# Fitting a nanobody to the helical face of a plasmid stabilization protein

Covering an oily protein surface is usually favorable, but covering a charged group takes away its water, a cost that a binder has to repay. The site on this target, a plasmid stabilization protein from Nitrospirota, posed both problems at once, with hydrophobic and acidic side chains lying side by side on a largely helical face. All structures and binding effects described here were computed rather than measured, and they may be mistaken.

Target sequence: MLKLKLEKSFVRKISKIIKHSSAIEDKLSKTFNLLQQDPFNPLLKTHPLAGFLKGLYSCSLTHNIRIVFKLNNDIVHLVNIGTHDEVYKKIL

Starting nanobody sequence: QVQLVESGGGMVQPGGSLRLSCAASGFTINNAGMSWVRRAPGKGPEWVSYIFKGINVTLYADSVKGRFTISRDNAKNTLYLQMNSLKPEDTALYYCARRGSSSSGQDYWGQGTQVTVSS

This is the structural model for those sequences.
Amino acid sequence: MLKLKLEKSFVRKISKIIKHSSAIEDKLSKTFNLLQQDPFNPLLKTHPLAGFLKGLYSCSLTHNIRIVFKLNNDIVHLVNIGTHDEVYKKIL
Amino acid sequence: QVQLVESGGGMVQPGGSLRLSCAASGFTINNAGMSWVRRAPGKGPEWVSYIFKGINVTLYADSVKGRFTISRDNAKNTLYLQMNSLKPEDTALYYCARRGSSSSGQDYWGQGTQVTVSS
Repeated sequence: MLKLKLEKSFVRKISKIIKHSSAIEDKLSKTFNLLQQDPFNPLLKTHPLAGFLKGLYSCSLTHNIRIVFKLNNDIVHLVNIGTHDEVYKKIL
Repeated sequence: QVQLVESGGGMVQPGGSLRLSCAASGFTINNAGMSWVRRAPGKGPEWVSYIFKGINVTLYADSVKGRFTISRDNAKNTLYLQMNSLKPEDTALYYCARRGSSSSGQDYWGQGTQVTVSS
């Protein structure tokens, strides 16, 4: 099983989200279990990110909420969570 | 039928440690998100810590991070809060809570256990 490491920014975001939705809380628990078993499980719909996010991956939490993570030495680093626009936001 | 019973509170000097327990009955503790919440004299409830159902992922309030540890023992159906480096501002009535889900519908609370940190 892989180890999960939740970065500070990720912890702050999920703390706010779960206050307002027990349904999101349930989905987070299931998604954390899948990520520990296999980050590339088809249910996660994981894909690599490009551009300034190169080296990171995105997986699905809900239809419109994604989790961004990095893989290092059997550790899944959870970096960001949000809508498609929020996680792909860039400086232009 | 759901019942949560907290214990392990008491009086302790600053810098001391206590371990709180929350014995659960009427449900399997690993099947619910579990919290510790505290209420200091004259104040509203303050969330302290959370553990996700089915996985050992934990969250802490900034005021307790690094000093408190939430855990559960599924064999004993019991939630714990290990409190180290206690401060006078940690003085409160500590509650164990089961978070409601979309399927269960409602939150459950224990009666609380008193923690008093003073010289």

The nanobody approached mainly through its second binding loop, CDR2, which covered target residues including Ile14, Ile18 and Phe32. The target's acidic Glu25 and Asp26 paired with binder Arg99 in CDR3 and Lys53 in CDR2, respectively. Numbering runs sequentially along each chain. Each candidate was made from, and compared with, the best design up to that point, called the working design.

## Ile55→Val

The replacement Ile55→Val in CDR2 improved predicted binding. Isoleucine had rested against target Phe32, Asn33 and Gln36. Valine, one carbon smaller, kept Phe32 and Asn33 and met Ser29 in place of Gln36. Its compact branched shape may have fitted this stretch of helix more comfortably. Val55 was carried forward.

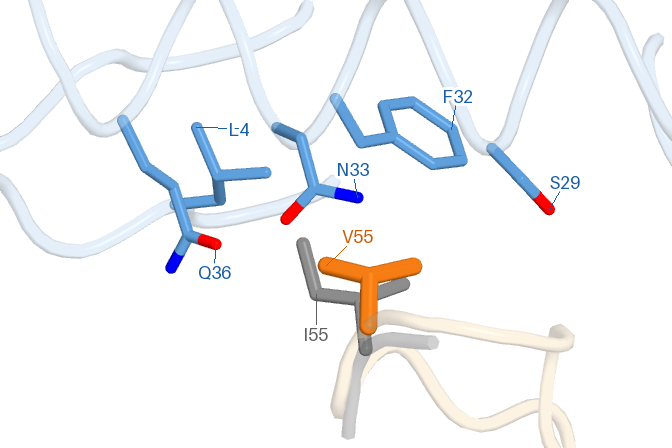
Ile55→Val, with the old side chain in gray, the new one in orange and target residues, including Ser29, Phe32, Asn33 and Gln36, in blue. These views use one predicted model apiece and draw its polar contacts as dashes; only those that persist from model to model count as bonds in the text.

## Tyr50→Phe

With Tyr50→Phe, also in CDR2, the candidate was predicted to bind more tightly. Both rings lay against target Ile18 and Glu25, but removing the hydroxyl removed a hydrogen bond to Glu25. That bond may not have repaid the cost of taking the hydroxyl out of water. Phe50 joined the working design.

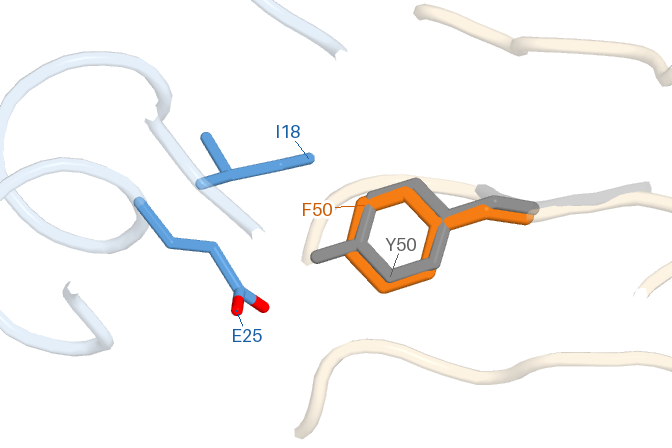
Tyr50→Phe beside target Ile18 and Glu25.

## Ser103→Thr

Ser103→Thr in CDR3 left predicted binding essentially unchanged. Neither side chain made lasting contact with the target, so the added methyl group presumably had little to act on. Elsewhere, binder Val55 lost its contact with target Ser29 at no evident cost. Ser103 stayed.

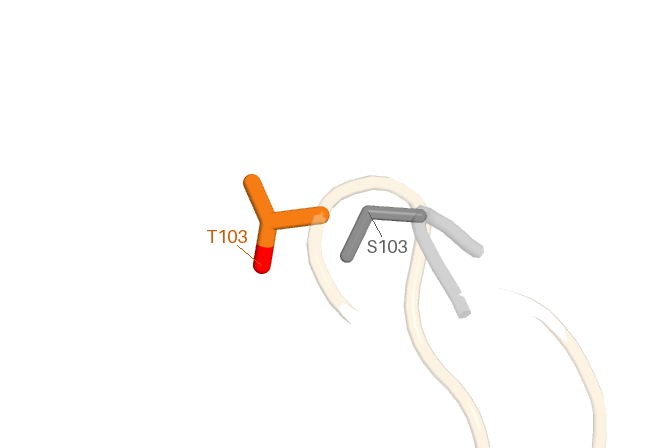
Ser103→Thr, with no target residue near enough to be drawn.

## Val55→Ala

Val55→Ala was predicted to weaken binding greatly. Valine had nestled against target Ser29, Phe32 and Asn33, whereas alanine only grazed Ser29, Asn33 and Gln36. The likely cost was the loss of hydrophobic contact with the Phe32 ring. Binder Phe52 gained contact with target Ser29, but this did not compensate, and Val55 was kept.

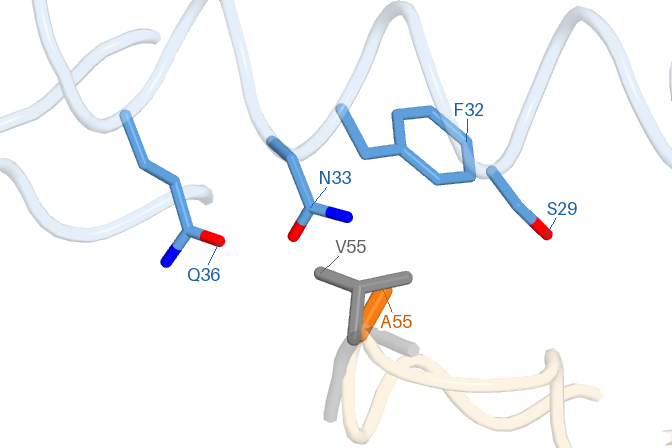
Val55→Ala among target Ser29, Phe32, Asn33 and Gln36.

## Phe52→Tyr

The candidate carrying Phe52→Tyr was expected to be a much weaker binder. In CDR2, Phe52 had sat among target Ile14, Glu25, Leu28 and Phe32. With tyrosine, the complex could not be modelled reliably, so there were no new contacts to interpret. Plausibly, this mostly nonpolar pocket had no room or suitable partner for a hydroxyl. Phe52 remained.

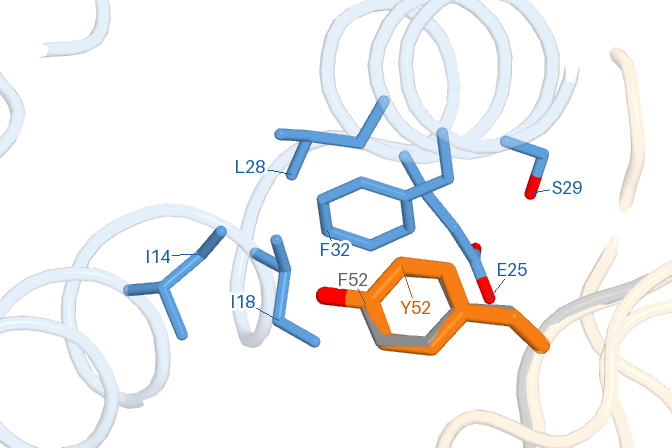
Phe52→Tyr with surrounding target residues, including Ile14, Glu25, Leu28 and Phe32.

## Val57→Met

Predicted binding was sharply reduced by Val57→Met in CDR2. Methionine preserved valine's contacts with target Leu6, on a strand, and Phe32, on a helix, and also reached Leu4. The contacts alone therefore did not explain the loss, although a longer side chain may have crowded the space between strand and helix. Val57 was retained.

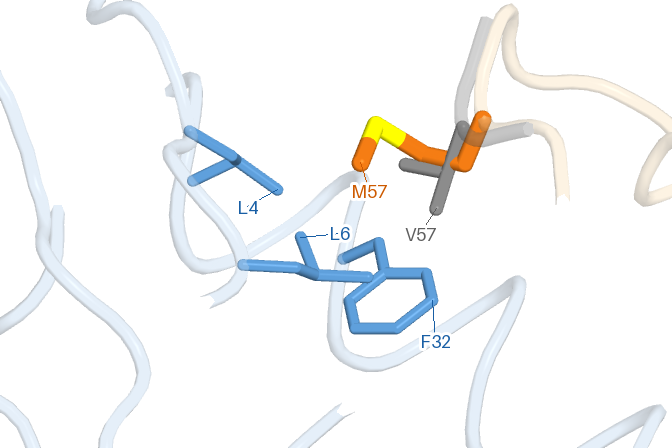
Val57→Met next to target Leu4, Leu6 and Phe32.

## Lys53→Arg

Lys53→Arg made no appreciable difference to predicted binding. Arginine maintained both the salt bridge to target Asp26 and the backbone hydrogen bond to Ser29, suggesting that either positive side chain could serve. Elsewhere, binder Val55 lost contact with target Ser29 and Asn33, and binder Ser102 lost its hydrogen bond to target Ser22. The working design kept lysine.

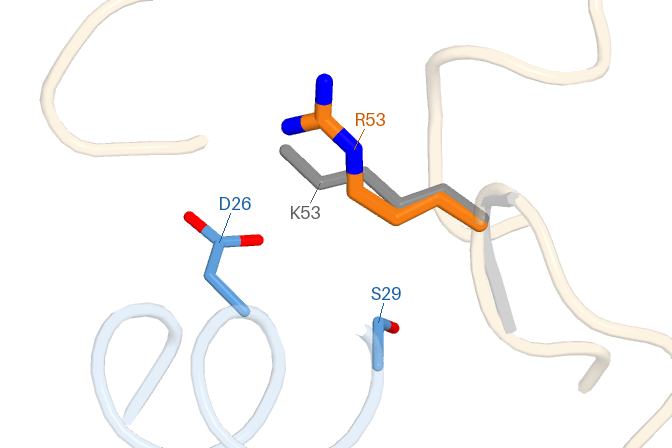
Lys53→Arg alongside target Asp26 and Ser29.

## Phe52→Thr

With Phe52→Thr, the nanobody was predicted to bind far more weakly. It could not be placed on the target with confidence, so the explanation was necessarily an inference. A short, polar threonine probably could not fill the space that the phenyl ring had occupied among target Ile14, Glu25, Leu28 and Phe32. Together with the tyrosine result, this suggested a need for both the size and the nonpolar character of Phe52, which stayed.

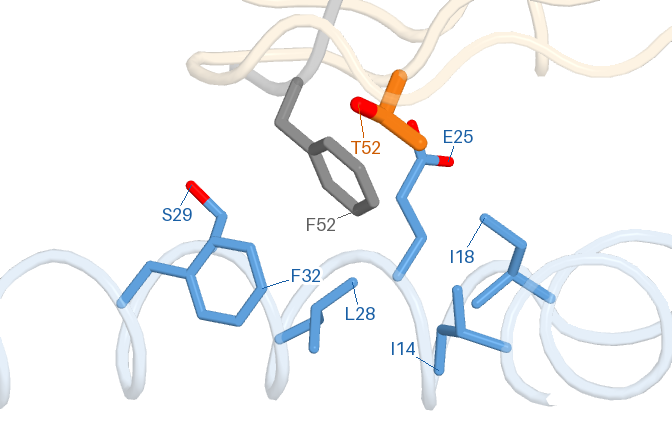
Phe52→Thr amid target residues including Ile14, Glu25, Leu28 and Phe32.

## Arg99→Asp

Arg99→Asp in CDR3 reduced predicted binding. Arginine had formed a salt bridge with target Glu25 and a hydrogen bond to the backbone of Ile18. Aspartate made neither and put its own negative charge near Glu25, probably turning an attraction into a repulsion. The replacement was dropped.

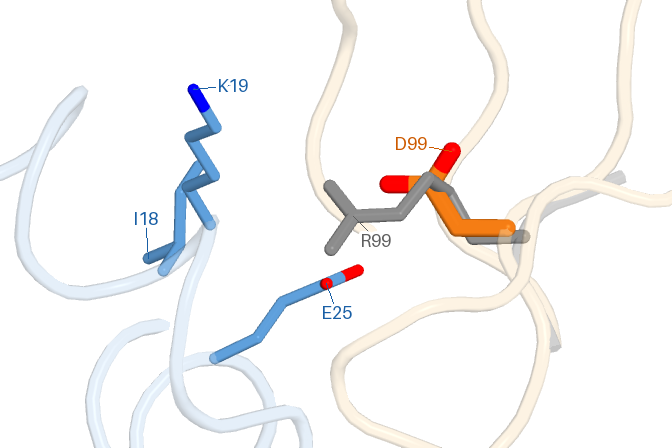
Arg99→Asp near target Ile18, Lys19 and Glu25.

## Ser102→Gly

The Ser102→Gly candidate was expected to bind about as tightly as the working design. This CDR3 position hydrogen-bonded to target Ser22 through its backbone, and glycine did the same. The serine side chain thus appeared to contribute little, but removing it brought no advantage, and Ser102 stayed.

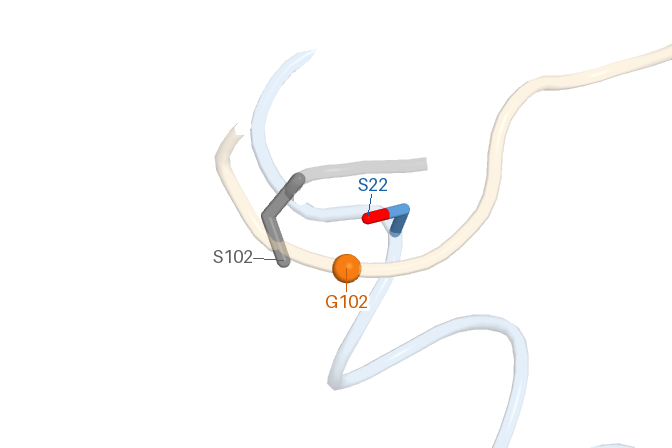
Ser102→Gly beside target Ser22.

## Gly33→Ser

Predicted binding held roughly level after Gly33→Ser in CDR1. Glycine had only brushed target Glu25, while serine formed a hydrogen bond to it. Meanwhile, binder Val55 lost contact with target Ser29, and binder Ser102 lost its bond to target Ser22. Gains and losses may have cancelled, or the new bond may have been worth little more than one to water. Gly33 was kept.

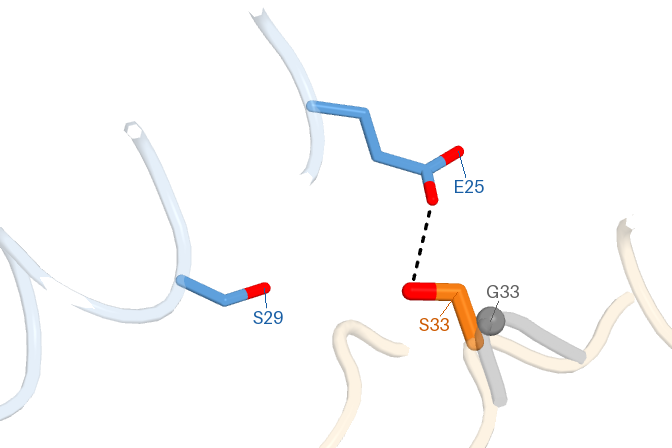
Gly33→Ser with target Glu25 and Ser29.

## Gly54→His

Gly54→His in CDR2 was predicted to weaken binding. The glycine backbone had hydrogen-bonded to target Asn33, but histidine found no stable contact with the target, and neighboring binder Val55 no longer met target Ser29. The bulky ring may have shifted this part of the loop out of position. Gly54 remained.

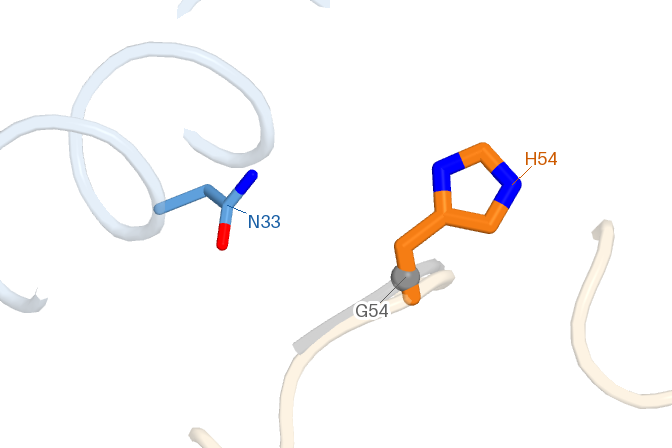
Gly54→His next to target Asn33.

## Arg99→Ile

Arg99→Ile gave a candidate expected to be a weaker binder. Isoleucine made only glancing contact with target Glu25 and could reproduce neither arginine's salt bridge to it nor the hydrogen bond to the Ile18 backbone. Since a neutral side chain also fell short, avoiding repulsion was apparently not enough, and Glu25 seemed to need a complementary polar partner. Arg99 was retained.

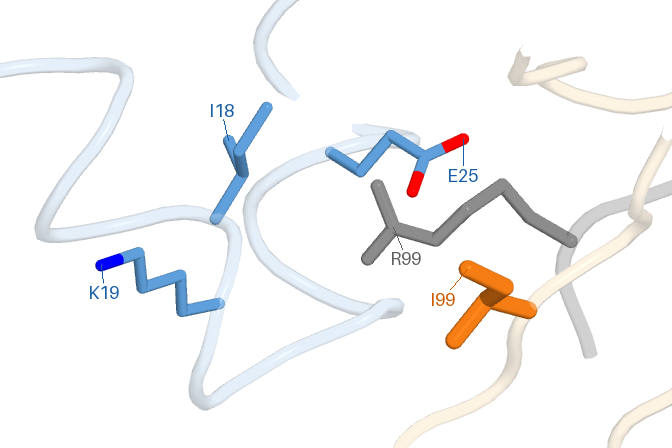
Arg99→Ile alongside target Ile18, Lys19 and Glu25.

## Phe50→Met

Phe50→Met was predicted to strengthen binding. Methionine kept the hydrophobic contact with target Ile18 but, unlike the ring, did not press against Glu25. Binder Arg99 lost its hydrogen bond to the Ile18 backbone while keeping its salt bridge.

From tyrosine through phenylalanine to methionine, position 50 had become progressively less involved with Glu25. One reading was that a flexible nonpolar chain could cover Ile18 without crowding the acid beside it. Met50 entered the working design.

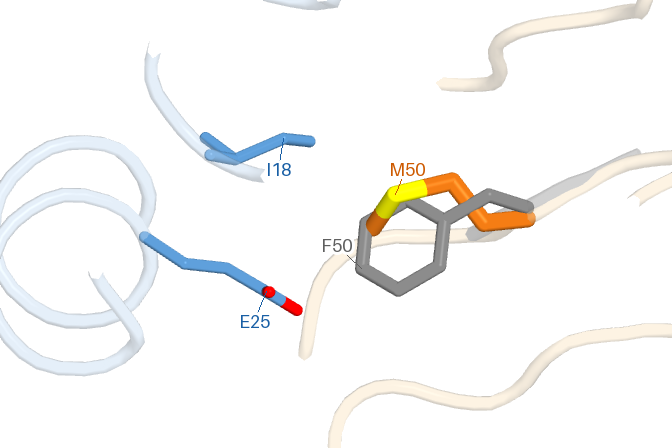
Phe50→Met beside target Ile18 and Glu25.

## Arg99→His

With Arg99→His, predicted binding was about the same. Both side chains lay against target Glu25, and histidine supplied a hydrogen bond where arginine had made a salt bridge. At least with Met50 present, a hydrogen bond donor seemed sufficient here, something aspartate and isoleucine had not offered. The working design kept Arg99.

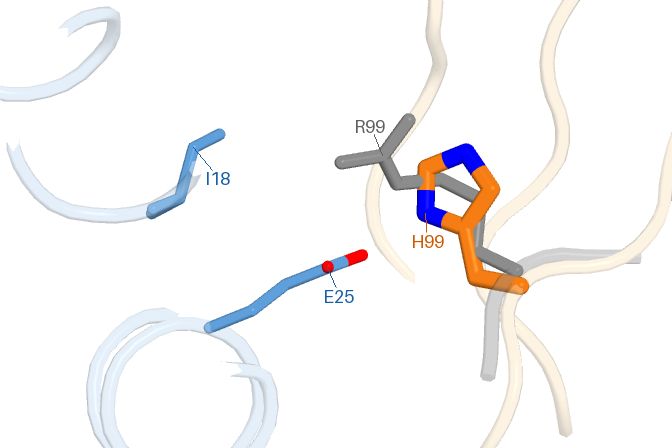
Arg99→His near target Ile18 and Glu25.

## Gly100→Glu

After Gly100→Glu in CDR3, the nanobody was predicted to bind more weakly. Old and new residues alike only skimmed target Ser22, so the contacts gave no explanation. Lost backbone freedom or an extra negative charge approaching an acidic patch might have contributed. Gly100 stayed.

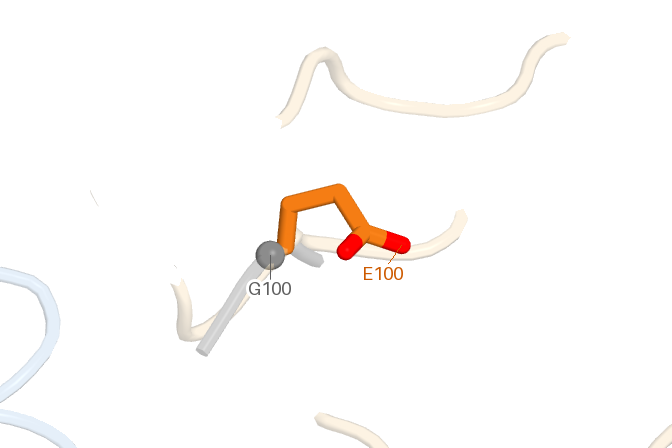
Gly100→Glu, with no target residue within drawing range.

## Val57→Leu

Val57→Leu greatly reduced predicted binding. Like methionine, leucine kept the contacts with target Leu6 and Phe32 and extended to Leu4. Both longer hydrophobic side chains had now fared poorly despite reaching more of the target, which suggested a tight limit on size or a preference for valine's branching close to the backbone. Val57 was kept.

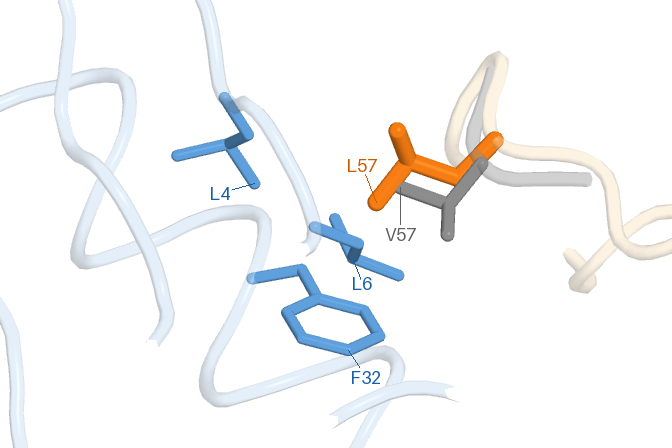
Val57→Leu among target Leu4, Leu6 and Phe32.

## Gly54→Asn

Gly54→Asn had little effect on predicted binding. Asparagine preserved the backbone hydrogen bond to target Asn33 that had disappeared with histidine. The position could evidently accept a side chain, perhaps so long as that bond survived. With nothing gained, the replacement was not carried forward.

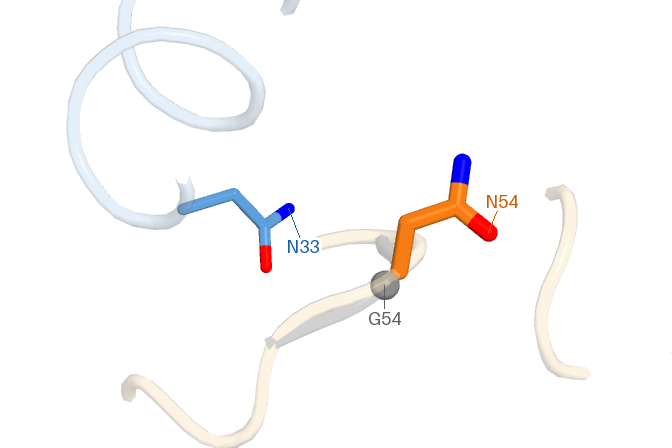
Gly54→Asn beside target Asn33.

## Gly54→Ala

For Gly54→Ala, predicted binding was effectively unchanged. The backbone hydrogen bond to target Asn33 again persisted, and binder Ser104 picked up a contact with target His20 without clear benefit. The result supported the idea that backbone placement mattered more here than glycine itself. Gly54 remained.

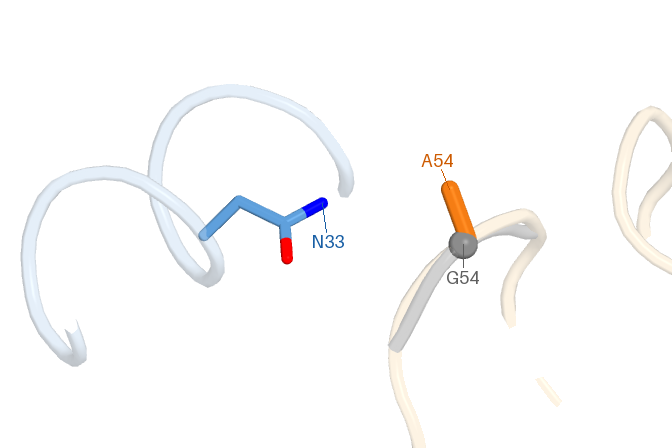
Gly54→Ala with target Asn33.

## Tyr50→Met + Ile55→Val

The best design overall carried Tyr50→Met + Ile55→Val, with methionine reached by way of phenylalanine. It was expected to be a much stronger binder than the starting nanobody, and its interface was modelled with confidence.

Final nanobody sequence: QVQLVESGGGMVQPGGSLRLSCAASGFTINNAGMSWVRRAPGKGPEWVSMIFKGVNVTLYADSVKGRFTISRDNAKNTLYLQMNSLKPEDTALYYCARRGSSSSGQDYWGQGTQVTVSS

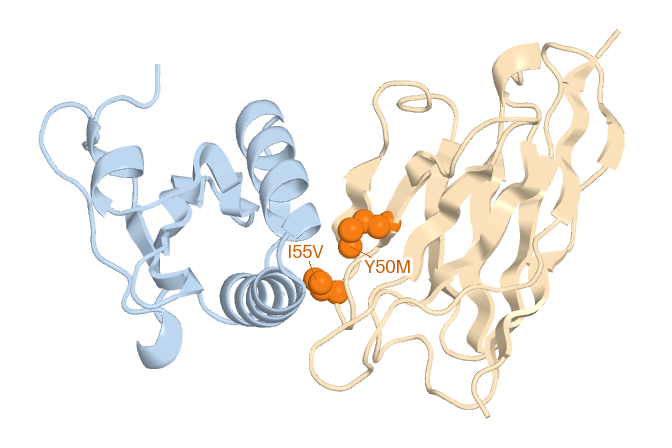
The whole final complex, with the target in pale blue, the binder in pale orange and the side chains from Tyr50→Met + Ile55→Val as orange spheres.

## What this target wanted from a binder

The predictions favored a closely fitted hydrophobic surface on CDR2. At its center, binder Phe52 supplied a nonpolar ring against target Ile14, Leu28 and Phe32. Valines at binder positions 55 and 57 met target Phe32, and methionine was the preferred residue of those tried at position 50, against target Ile18. Binder Leu59 covered target Val11 and Ile14 but was never varied.

Around that core, the predictions favored partners for the target's acids: lysine or arginine at binder position 53 for Asp26, and arginine or histidine at 99 for Glu25. Binder position 54 accepted glycine, alanine or asparagine, all of which kept the backbone bond to target Asn33.

The binder changes predicted to be most costly were tyrosine or threonine at 52, alanine at 55 and longer side chains at 57. Histidine at 54, aspartate or isoleucine at 99 and glutamate at 100 were also disfavored. Extra contacts were no guarantee of tighter predicted binding, and every gain came from trimming or reshaping a side chain that already lay on the target.